Mutations in a minibinder against a bacterial VOC family protein

The target is a bacterial protein of the VOC family, or possibly one domain of it: MEIRGLCPLLGVFDMPRSVRFYCDNLGFEIHQRSATYAVEDGVELFHWAWLRRDDAELMLNTAYDEGQRPDLENLMRVAAHQDTTLYLACPDVDGAYEELKAKGVSCEPPQTAWYGMRQLSMRDPDGFGVVLQWRAE

The starting minibinder has 87 residues: FSPEDAEKTAGMSPEEQRAYFMKKLFNAFLELVLKLLKEKIAEGASKEEILKIIKYTAKQGAKVFSKDYIKEFIKEIREQILDKDFN

A model of the two together, with the target as the first chain:
């Protein structure tokens, strides 16, 4: 058996919010997406997106039980996602931090983990952990 | 759950580990609720609207957390949101 990649599908509350996080902040691009089903405040709404940057991939889906986004976000779901973290291989972690600062993105400075990884840690809008990391030396 | 959590929980009993992660979940939930409430207040939400959100989130928390945690949840919301007064 050969397995040649990983592309997680994340359930998200608000597609524009998640696209801003992964595309505007982290430089992913939308490779494919579902059709626009509405436009709100000049922003296109769609239910599914496939995002790519270099070798990294993930998908976002706004699957709602009744086909509509609830008025109130389920914050217990967001809190529970703290047990799930995406580790992204990023050779220049400190350079990535400076890039995010230049964009006005608020995040904590990189730290070196006891196991020898330089890490820039954050949470996505739905509470999933996101860590840019590389071996410290 | 991270390598850092595994290091911190090394040597804990199963009961101690469950308490550790339950506290992490509670703190994450409380922080999210406080952030939401502060944002709604900044947007001009009425006290009635704020109390409805508190009631809804407390009910969701009660499905997961013990009564002691829910008491702490209400205490923190009272101190950080409700007692932080209107001008």
């Amino acid at each position: 058996m050969e397995i040649r990649g990983l592309c997680p599908l994340l359930g998200v509350f608000d597609m524009p919010r998640s696209v801003r996080f992964y595309c505007d902040n982290l430089g992913f691009e939308i490779h494919q997406r579902s059709a626009t089903y509405a436009v709100e405040d000049g922003v296109e709404l769609f239910h599914w997106a496939w995002l790519r940057r270099d070798d990294a991939e993930l998908m976002l889906n706004t699957a709602y039980d009744e086909g509509q986004r609830p008025d109130l976000e389920n914050l217990m779901r967001v809190a529970a996602h703290q047990d799930t973290t995406l580790y992204l291989a990023c050779p220049d972690v400190d350079g990535a931090y400076e890039e995010l600062k230049a964009k006005g993105v608020s995040c904590e400075p990189p730290q070196t983990a006891w196991y020898g990884m330089r890490q820039l840690s954050m949470r996505d809008p739905d509470g999933f952990g996101v860590v840019l990391q590389w071996r410290a030396e | 759950f991270s390598p850092e959590d595994a290091e911190k929980t090394a040597g804990m009993s199963p009961e101690e580990q469950r308490a550790y992660f339950m506290k992490k979940l509670f703190n994450a939930f409380l922080e999210l609720v406080l952030k939401l409430l502060k944002e709604k207040i900044a947007e001009g939400a009425s006290k009635e609207e704020i109390l409805k959100i508190i009631k809804y989130t407390a009910k969701q928390g009660a499905k997961v957390f013990s009564k002691d945690y829910i008491k702490e949840f209400i205490k923190e919301i009272r101190e950080q949101i409700l007692d932080k007064d209107f001008n």

The site centres on a helical stretch of the target containing Leu75, Met76, Val78, Ala79 and Ala80. The binder's second helix covers it with Leu25, Ala28, Phe29, Leu32, Val33 and Leu36, while Val64 and Phe65 meet target Met76 and Tyr56 meets target Leu72. At the binder's N-terminus, Phe1 makes a backbone hydrogen bond with target Gln82, and Pro3 and Glu4 lie against target Tyr115.

All structures and binding outcomes here come from computation, not measurement. Each mutant is built on and compared with the best design so far, called the reference, and every mutation is in the binder.

The first mutant has alanine in place of Val64, in the third helix, and ranks about level with the starting design. Alanine still reaches target Met76, so valine's extra methyl groups appear dispensable. The reference is unchanged.

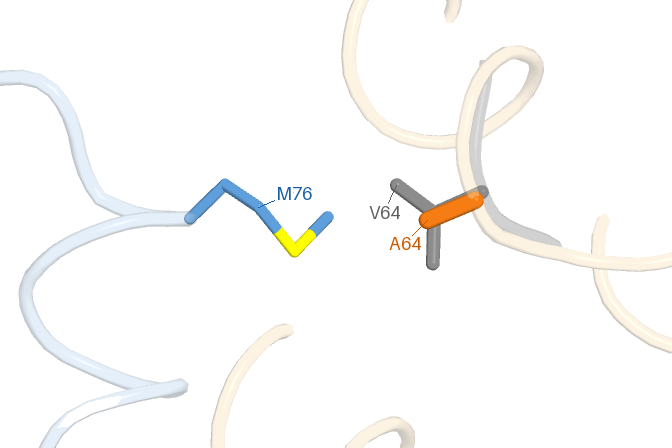
Alanine in place of Val64 beside target Met76, with the old side chain gray, the new one orange and the target's residues blue. Each close-up shows one of several predicted models, with close polar atoms joined by dashes; the description keeps to bonds found in a majority of the models.

With methionine in place of Ala28, in the second helix, predicted binding is essentially unchanged. The longer side chain keeps the contact with target Ala79 and extends to Gln82 and Arg123, while binder Phe1 also settles against Gln82. There seems to be room here, but filling it brings no clear return, and Ala28 stays.

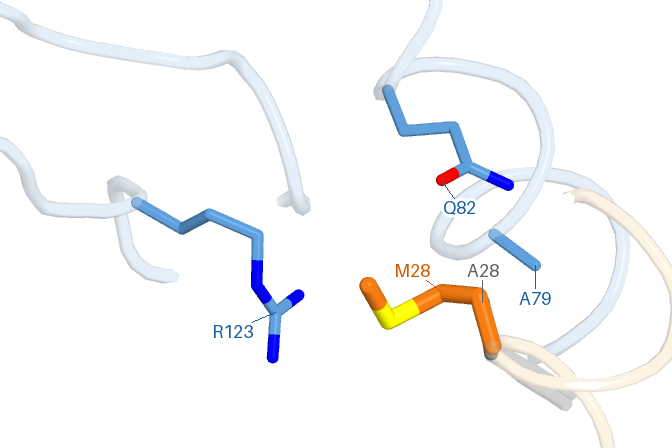
Methionine in place of Ala28, with target Ala79, Gln82 and Arg123.

Threonine in place of Leu25, also in the second helix, ranks lower. Leucine covers target Ala79 and Ala80, whereas threonine keeps Ala79, loses Ala80 and forms a hydrogen bond to Gln82. That bond probably cannot repay the lost nonpolar cover, and threonine is also less suited to a helix. Leu25 is retained.

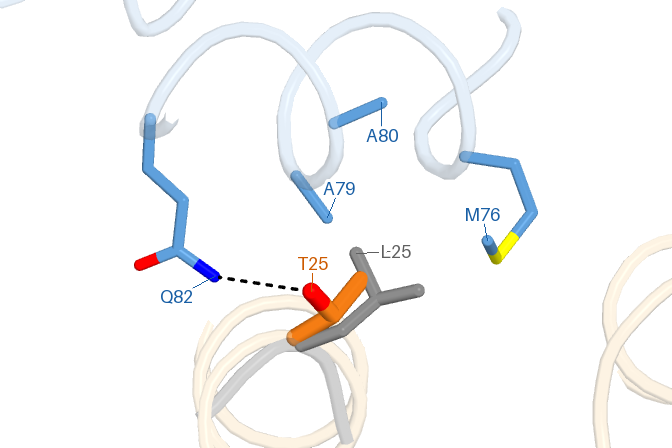
Threonine in place of Leu25, with target Met76, Ala79, Ala80 and Gln82.

The next mutant combines tyrosine in place of Phe1 with arginine in place of Glu7, and computed binding goes up. Tyr1 preserves the backbone hydrogen bond with target Gln82 and adds packing against Gln82 and Asp83. Arg7, in the first helix, only grazes target Trp114, as the glutamate did, although it reverses the local charge. This comparison cannot divide the credit, and both mutations enter the new reference.

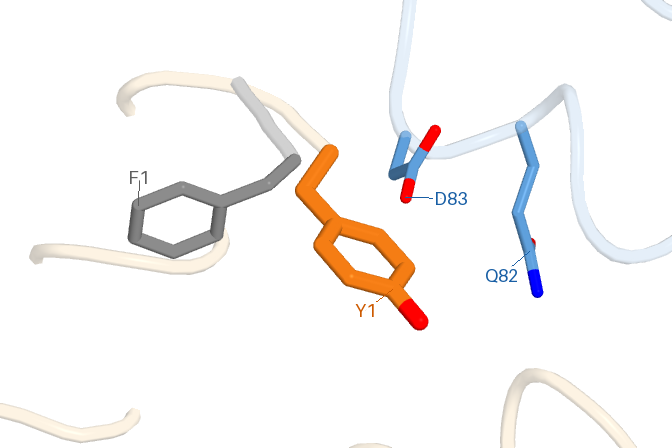
Tyrosine in place of Phe1, with target Gln82 and Asp83.

Serine in place of Tyr1 leaves the ranking about where it was. The ring's packing against target Gln82 and Asp83 disappears, and the backbone hydrogen bond moves from Gln82 to Asp83. An aromatic side chain therefore looks unnecessary at this terminus, though the reference keeps Tyr1.

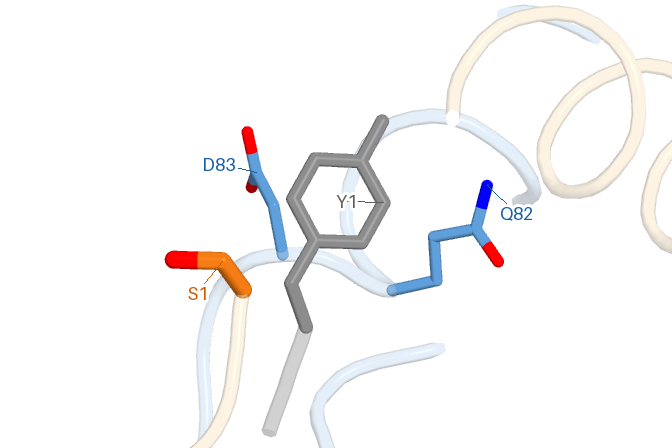
Serine in place of Tyr1, with target Gln82 and Asp83.

When glutamine is put in place of Leu32, in the second helix, the modelled interface deteriorates. Leucine lies across target Leu75, Val78 and Ala79, and glutamine keeps only Leu75 and Val78. These side chains offer an amide no hydrogen-bonding partner, so the likely cost is a polar group held against a hydrophobic patch that is now less well covered. Leu32 stays.

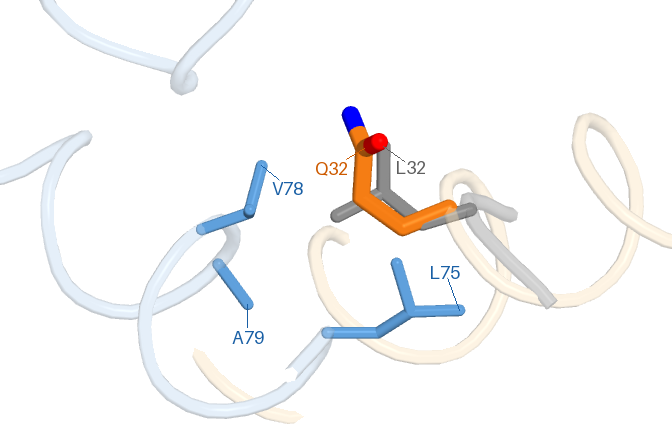
Glutamine in place of Leu32, with target Leu75, Val78 and Ala79.

A mutant with methionine in place of Leu25 and tyrosine in place of Phe65 is expected to be a far weaker binder. In the reference, Leu25 covers target Ala79 and Ala80, and Phe65, in a loop just beyond the third helix, rests against Met76. The mutant cannot be placed reliably on the target, so its contacts cannot be read, and this result alone does not show which mutation is responsible. Neither is kept.

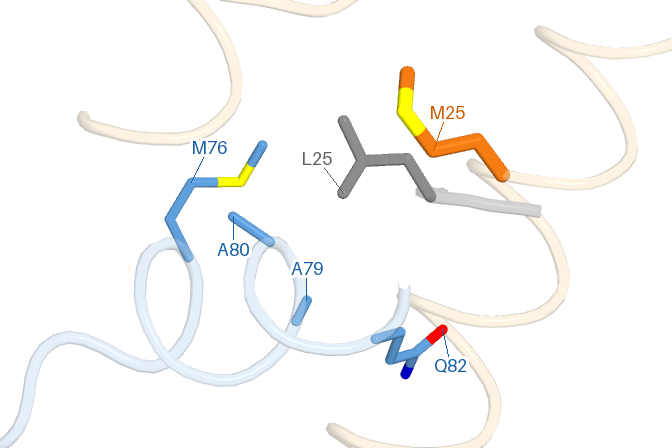
Methionine in place of Leu25, with target Met76, Ala79, Ala80 and Gln82.

With leucine in place of Phe65, predicted binding is stronger. Leucine maintains the contact with target Met76, and binder Gln60 now lies against target Asn74 and hydrogen-bonds to it. A plausible reading is that the smaller aliphatic side chain fits the methionine more comfortably and lets the third helix settle closer to the target. This mutant becomes the reference.

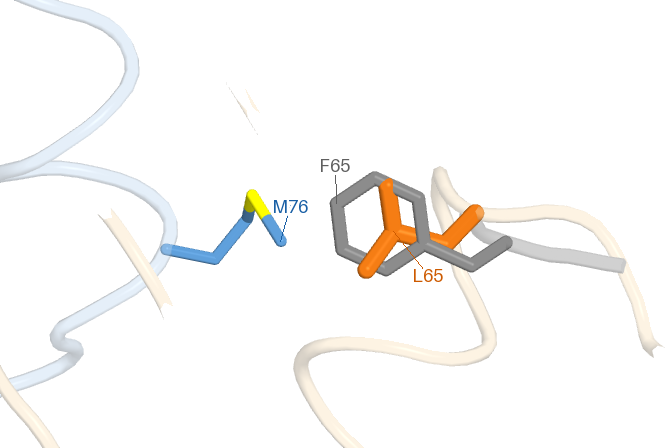
Leucine in place of Phe65, with target Met76.

Restoring phenylalanine in place of Tyr1 makes little difference to computed binding. The backbone hydrogen bond with target Gln82 and the packing against Asp83 survive, while the packing against Gln82 goes. The tyrosine hydroxyl appears to add little, which hints that Arg7 contributed to the earlier paired gain, although that mutation is not tested alone. Tyr1 remains.

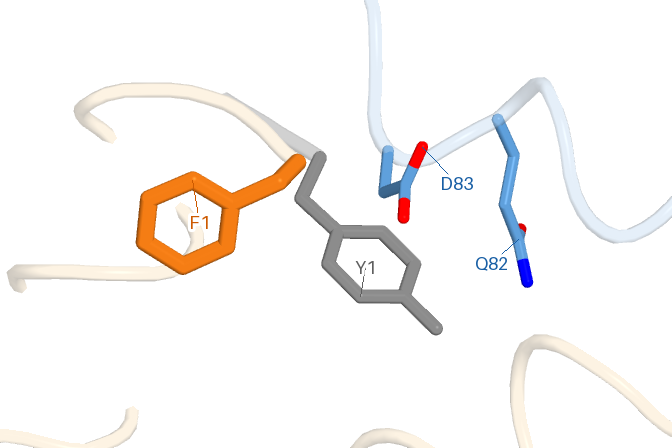
Phenylalanine in place of Tyr1, with target Gln82 and Asp83.

Tyrosine in place of Leu65 ranks far lower and is discarded. It still touches target Met76, but binder Tyr1 loses both its backbone hydrogen bond and its packing with Gln82. Since phenylalanine is workable at position 65, the added hydroxyl is the suspect: its length or polarity may disturb how the whole binder sits. Tyr65 could thus account for the failure of the earlier double mutant, leaving the effect of Met25 unknown.

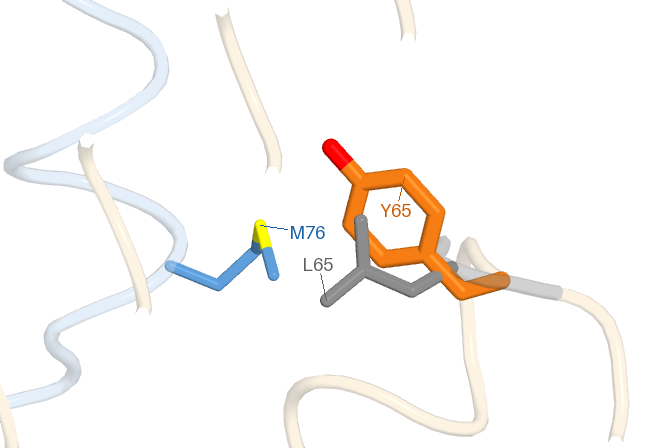
Tyrosine in place of Leu65, with target Met76.

Valine in place of Leu65 is expected to bind about as well as the reference. The shorter side chain only brushes target Met76, yet the loosened contact carries no evident penalty. Avoiding bulk at this position may matter more than packing tightly against the methionine. Leu65 is kept.

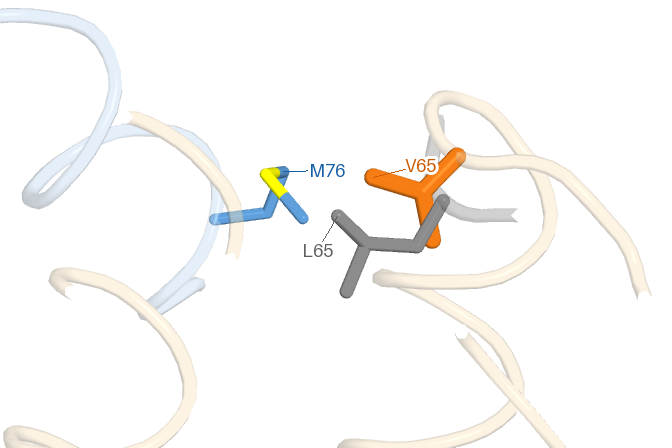
Valine in place of Leu65, with target Met76.

With asparagine in place of Glu4, in the first helix, the ranking holds steady. In the present reference Glu4 hydrogen-bonds to target Trp114, and asparagine does the same. The negative charge is apparently not required, and Glu4 carries on.

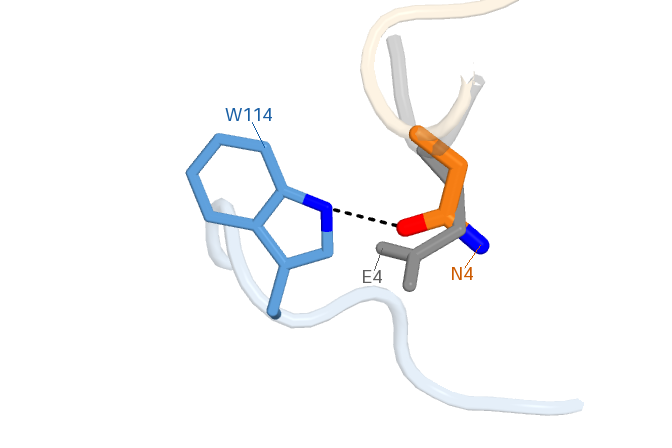
Asparagine in place of Glu4, with target Trp114.

Glutamine goes in place of Thr57, in the third helix, and the modelled interface improves. Threonine has no consistent contact with the target, but the longer glutamine hydrogen-bonds to the backbone of target Glu73 and Leu75 and lies against Leu75. Binder Tyr56 also gains a hydrogen bond to the backbone of target Leu72. An amide can both donate and accept hydrogen bonds, which probably suits the exposed main chain where the target's loop runs into its helix. Gln57 joins the reference.

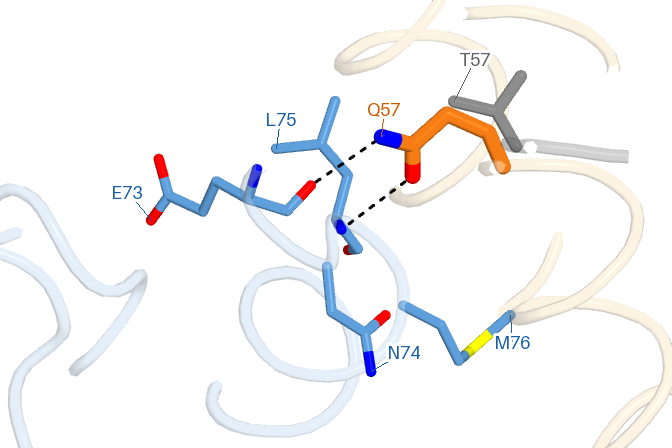
Glutamine in place of Thr57, with target Glu73, Asn74, Leu75 and Met76.

Methionine in place of Tyr1, together with arginine in place of Asn27, gives similar predicted binding. Met1 makes no lasting contact, giving up tyrosine's interactions with target Gln82 and Asp83, and position 27, in the second helix, stays clear of the target with either residue. Unless the two effects cancel, this again suggests that the first residue bears little load. Neither mutation is adopted.

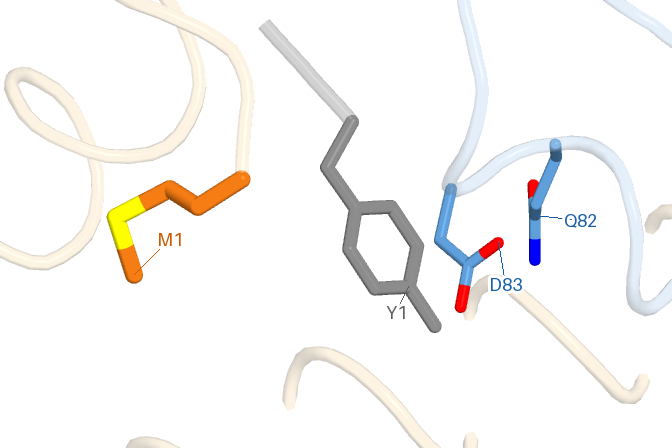
Methionine in place of Tyr1, with target Gln82 and Asp83.

A mutant carrying serine in place of Lys52 and arginine in place of Ile53, both in the third helix, ranks much the same as the reference. Both original residues just skim target Leu72; Arg53 still does, while Ser52 falls out of contact. Binder Gln60 also loses its hydrogen bond to target Asn74, so that bond may not be the main reason Leu65 helps. The reference stands.

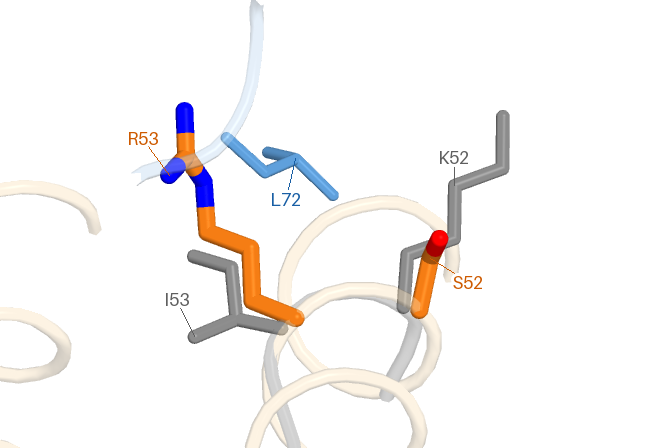
Serine in place of Lys52 and arginine in place of Ile53, with target Leu72.

Computed binding hardly moves with glutamine in place of Glu4. The hydrogen bond to target Trp114 gives way to a glancing contact. Taken with the asparagine result, this suggests that neither the charge nor the bond itself matters much, and Glu4 stays.

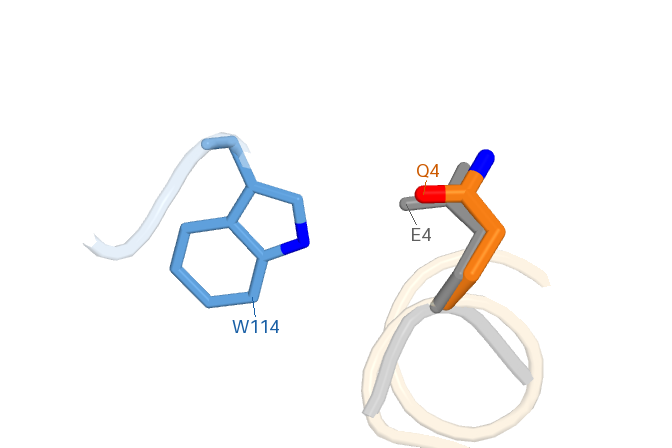
Glutamine in place of Glu4, with target Trp114.

Isoleucine in place of Pro3, in the first helix, produces no clear change in rank. Proline rests against target Tyr115, and isoleucine reaches both Tyr115 and Trp114. The contacts do not explain why the wider hydrophobic coverage earns nothing. Pro3 is retained.

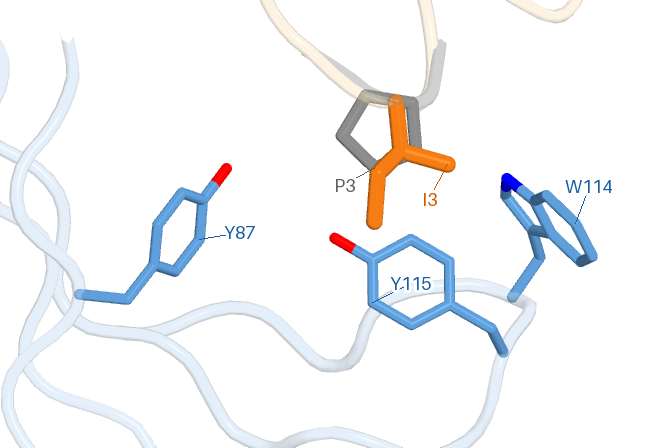
Isoleucine in place of Pro3, with target Tyr87, Trp114 and Tyr115.

The best design overall carries tyrosine in place of Phe1, arginine in place of Glu7, glutamine in place of Thr57 and leucine in place of Phe65. It ranks far higher than the starting design, and its interface is predicted with confidence: YSPEDARKTAGMSPEEQRAYFMKKLFNAFLELVLKLLKEKIAEGASKEEILKIIKYQAKQGAKVLSKDYIKEFIKEIREQILDKDFN

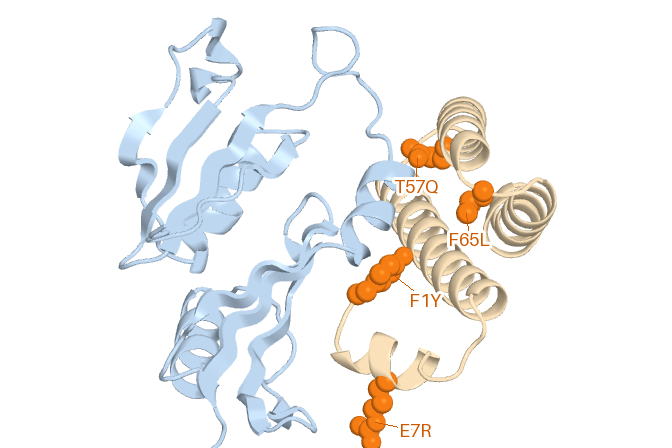
The final complex, with the target pale blue, the binder pale orange and the side chains that differ from the start as orange spheres.

The predictions favor a binder that covers the target's Leu75, Met76, Val78, Ala79 and Ala80 with nonpolar side chains. Leucines at binder positions 25 and 32 appear to carry this core, since the polar replacement tried at each ranks lower. Phe29, Val33 and Leu36 complete the hydrophobic face, although they are not tested. Beside target Met76, position 65 is best served by a modest aliphatic residue, leucine or valine; phenylalanine does less well, and tyrosine is the clearest thing to avoid.

Along the edge of that patch, the predictions favor polar side chains long enough to reach the target's backbone, above all glutamine at position 57 for Glu73 and Leu75, accompanied by Tyr56 at Leu72. Binder positions 1, 3, 4, 27, 28, 52, 53 and 64 accept the replacements tried with little effect. Arg7, which lies against target Trp114 in the final model, is worth keeping, though its own contribution is uncertain. Extra contacts around target Gln82, Trp114 and Tyr115 do not reliably raise predicted binding, and hydrogen bonds should not be bought at the expense of the hydrophobic core.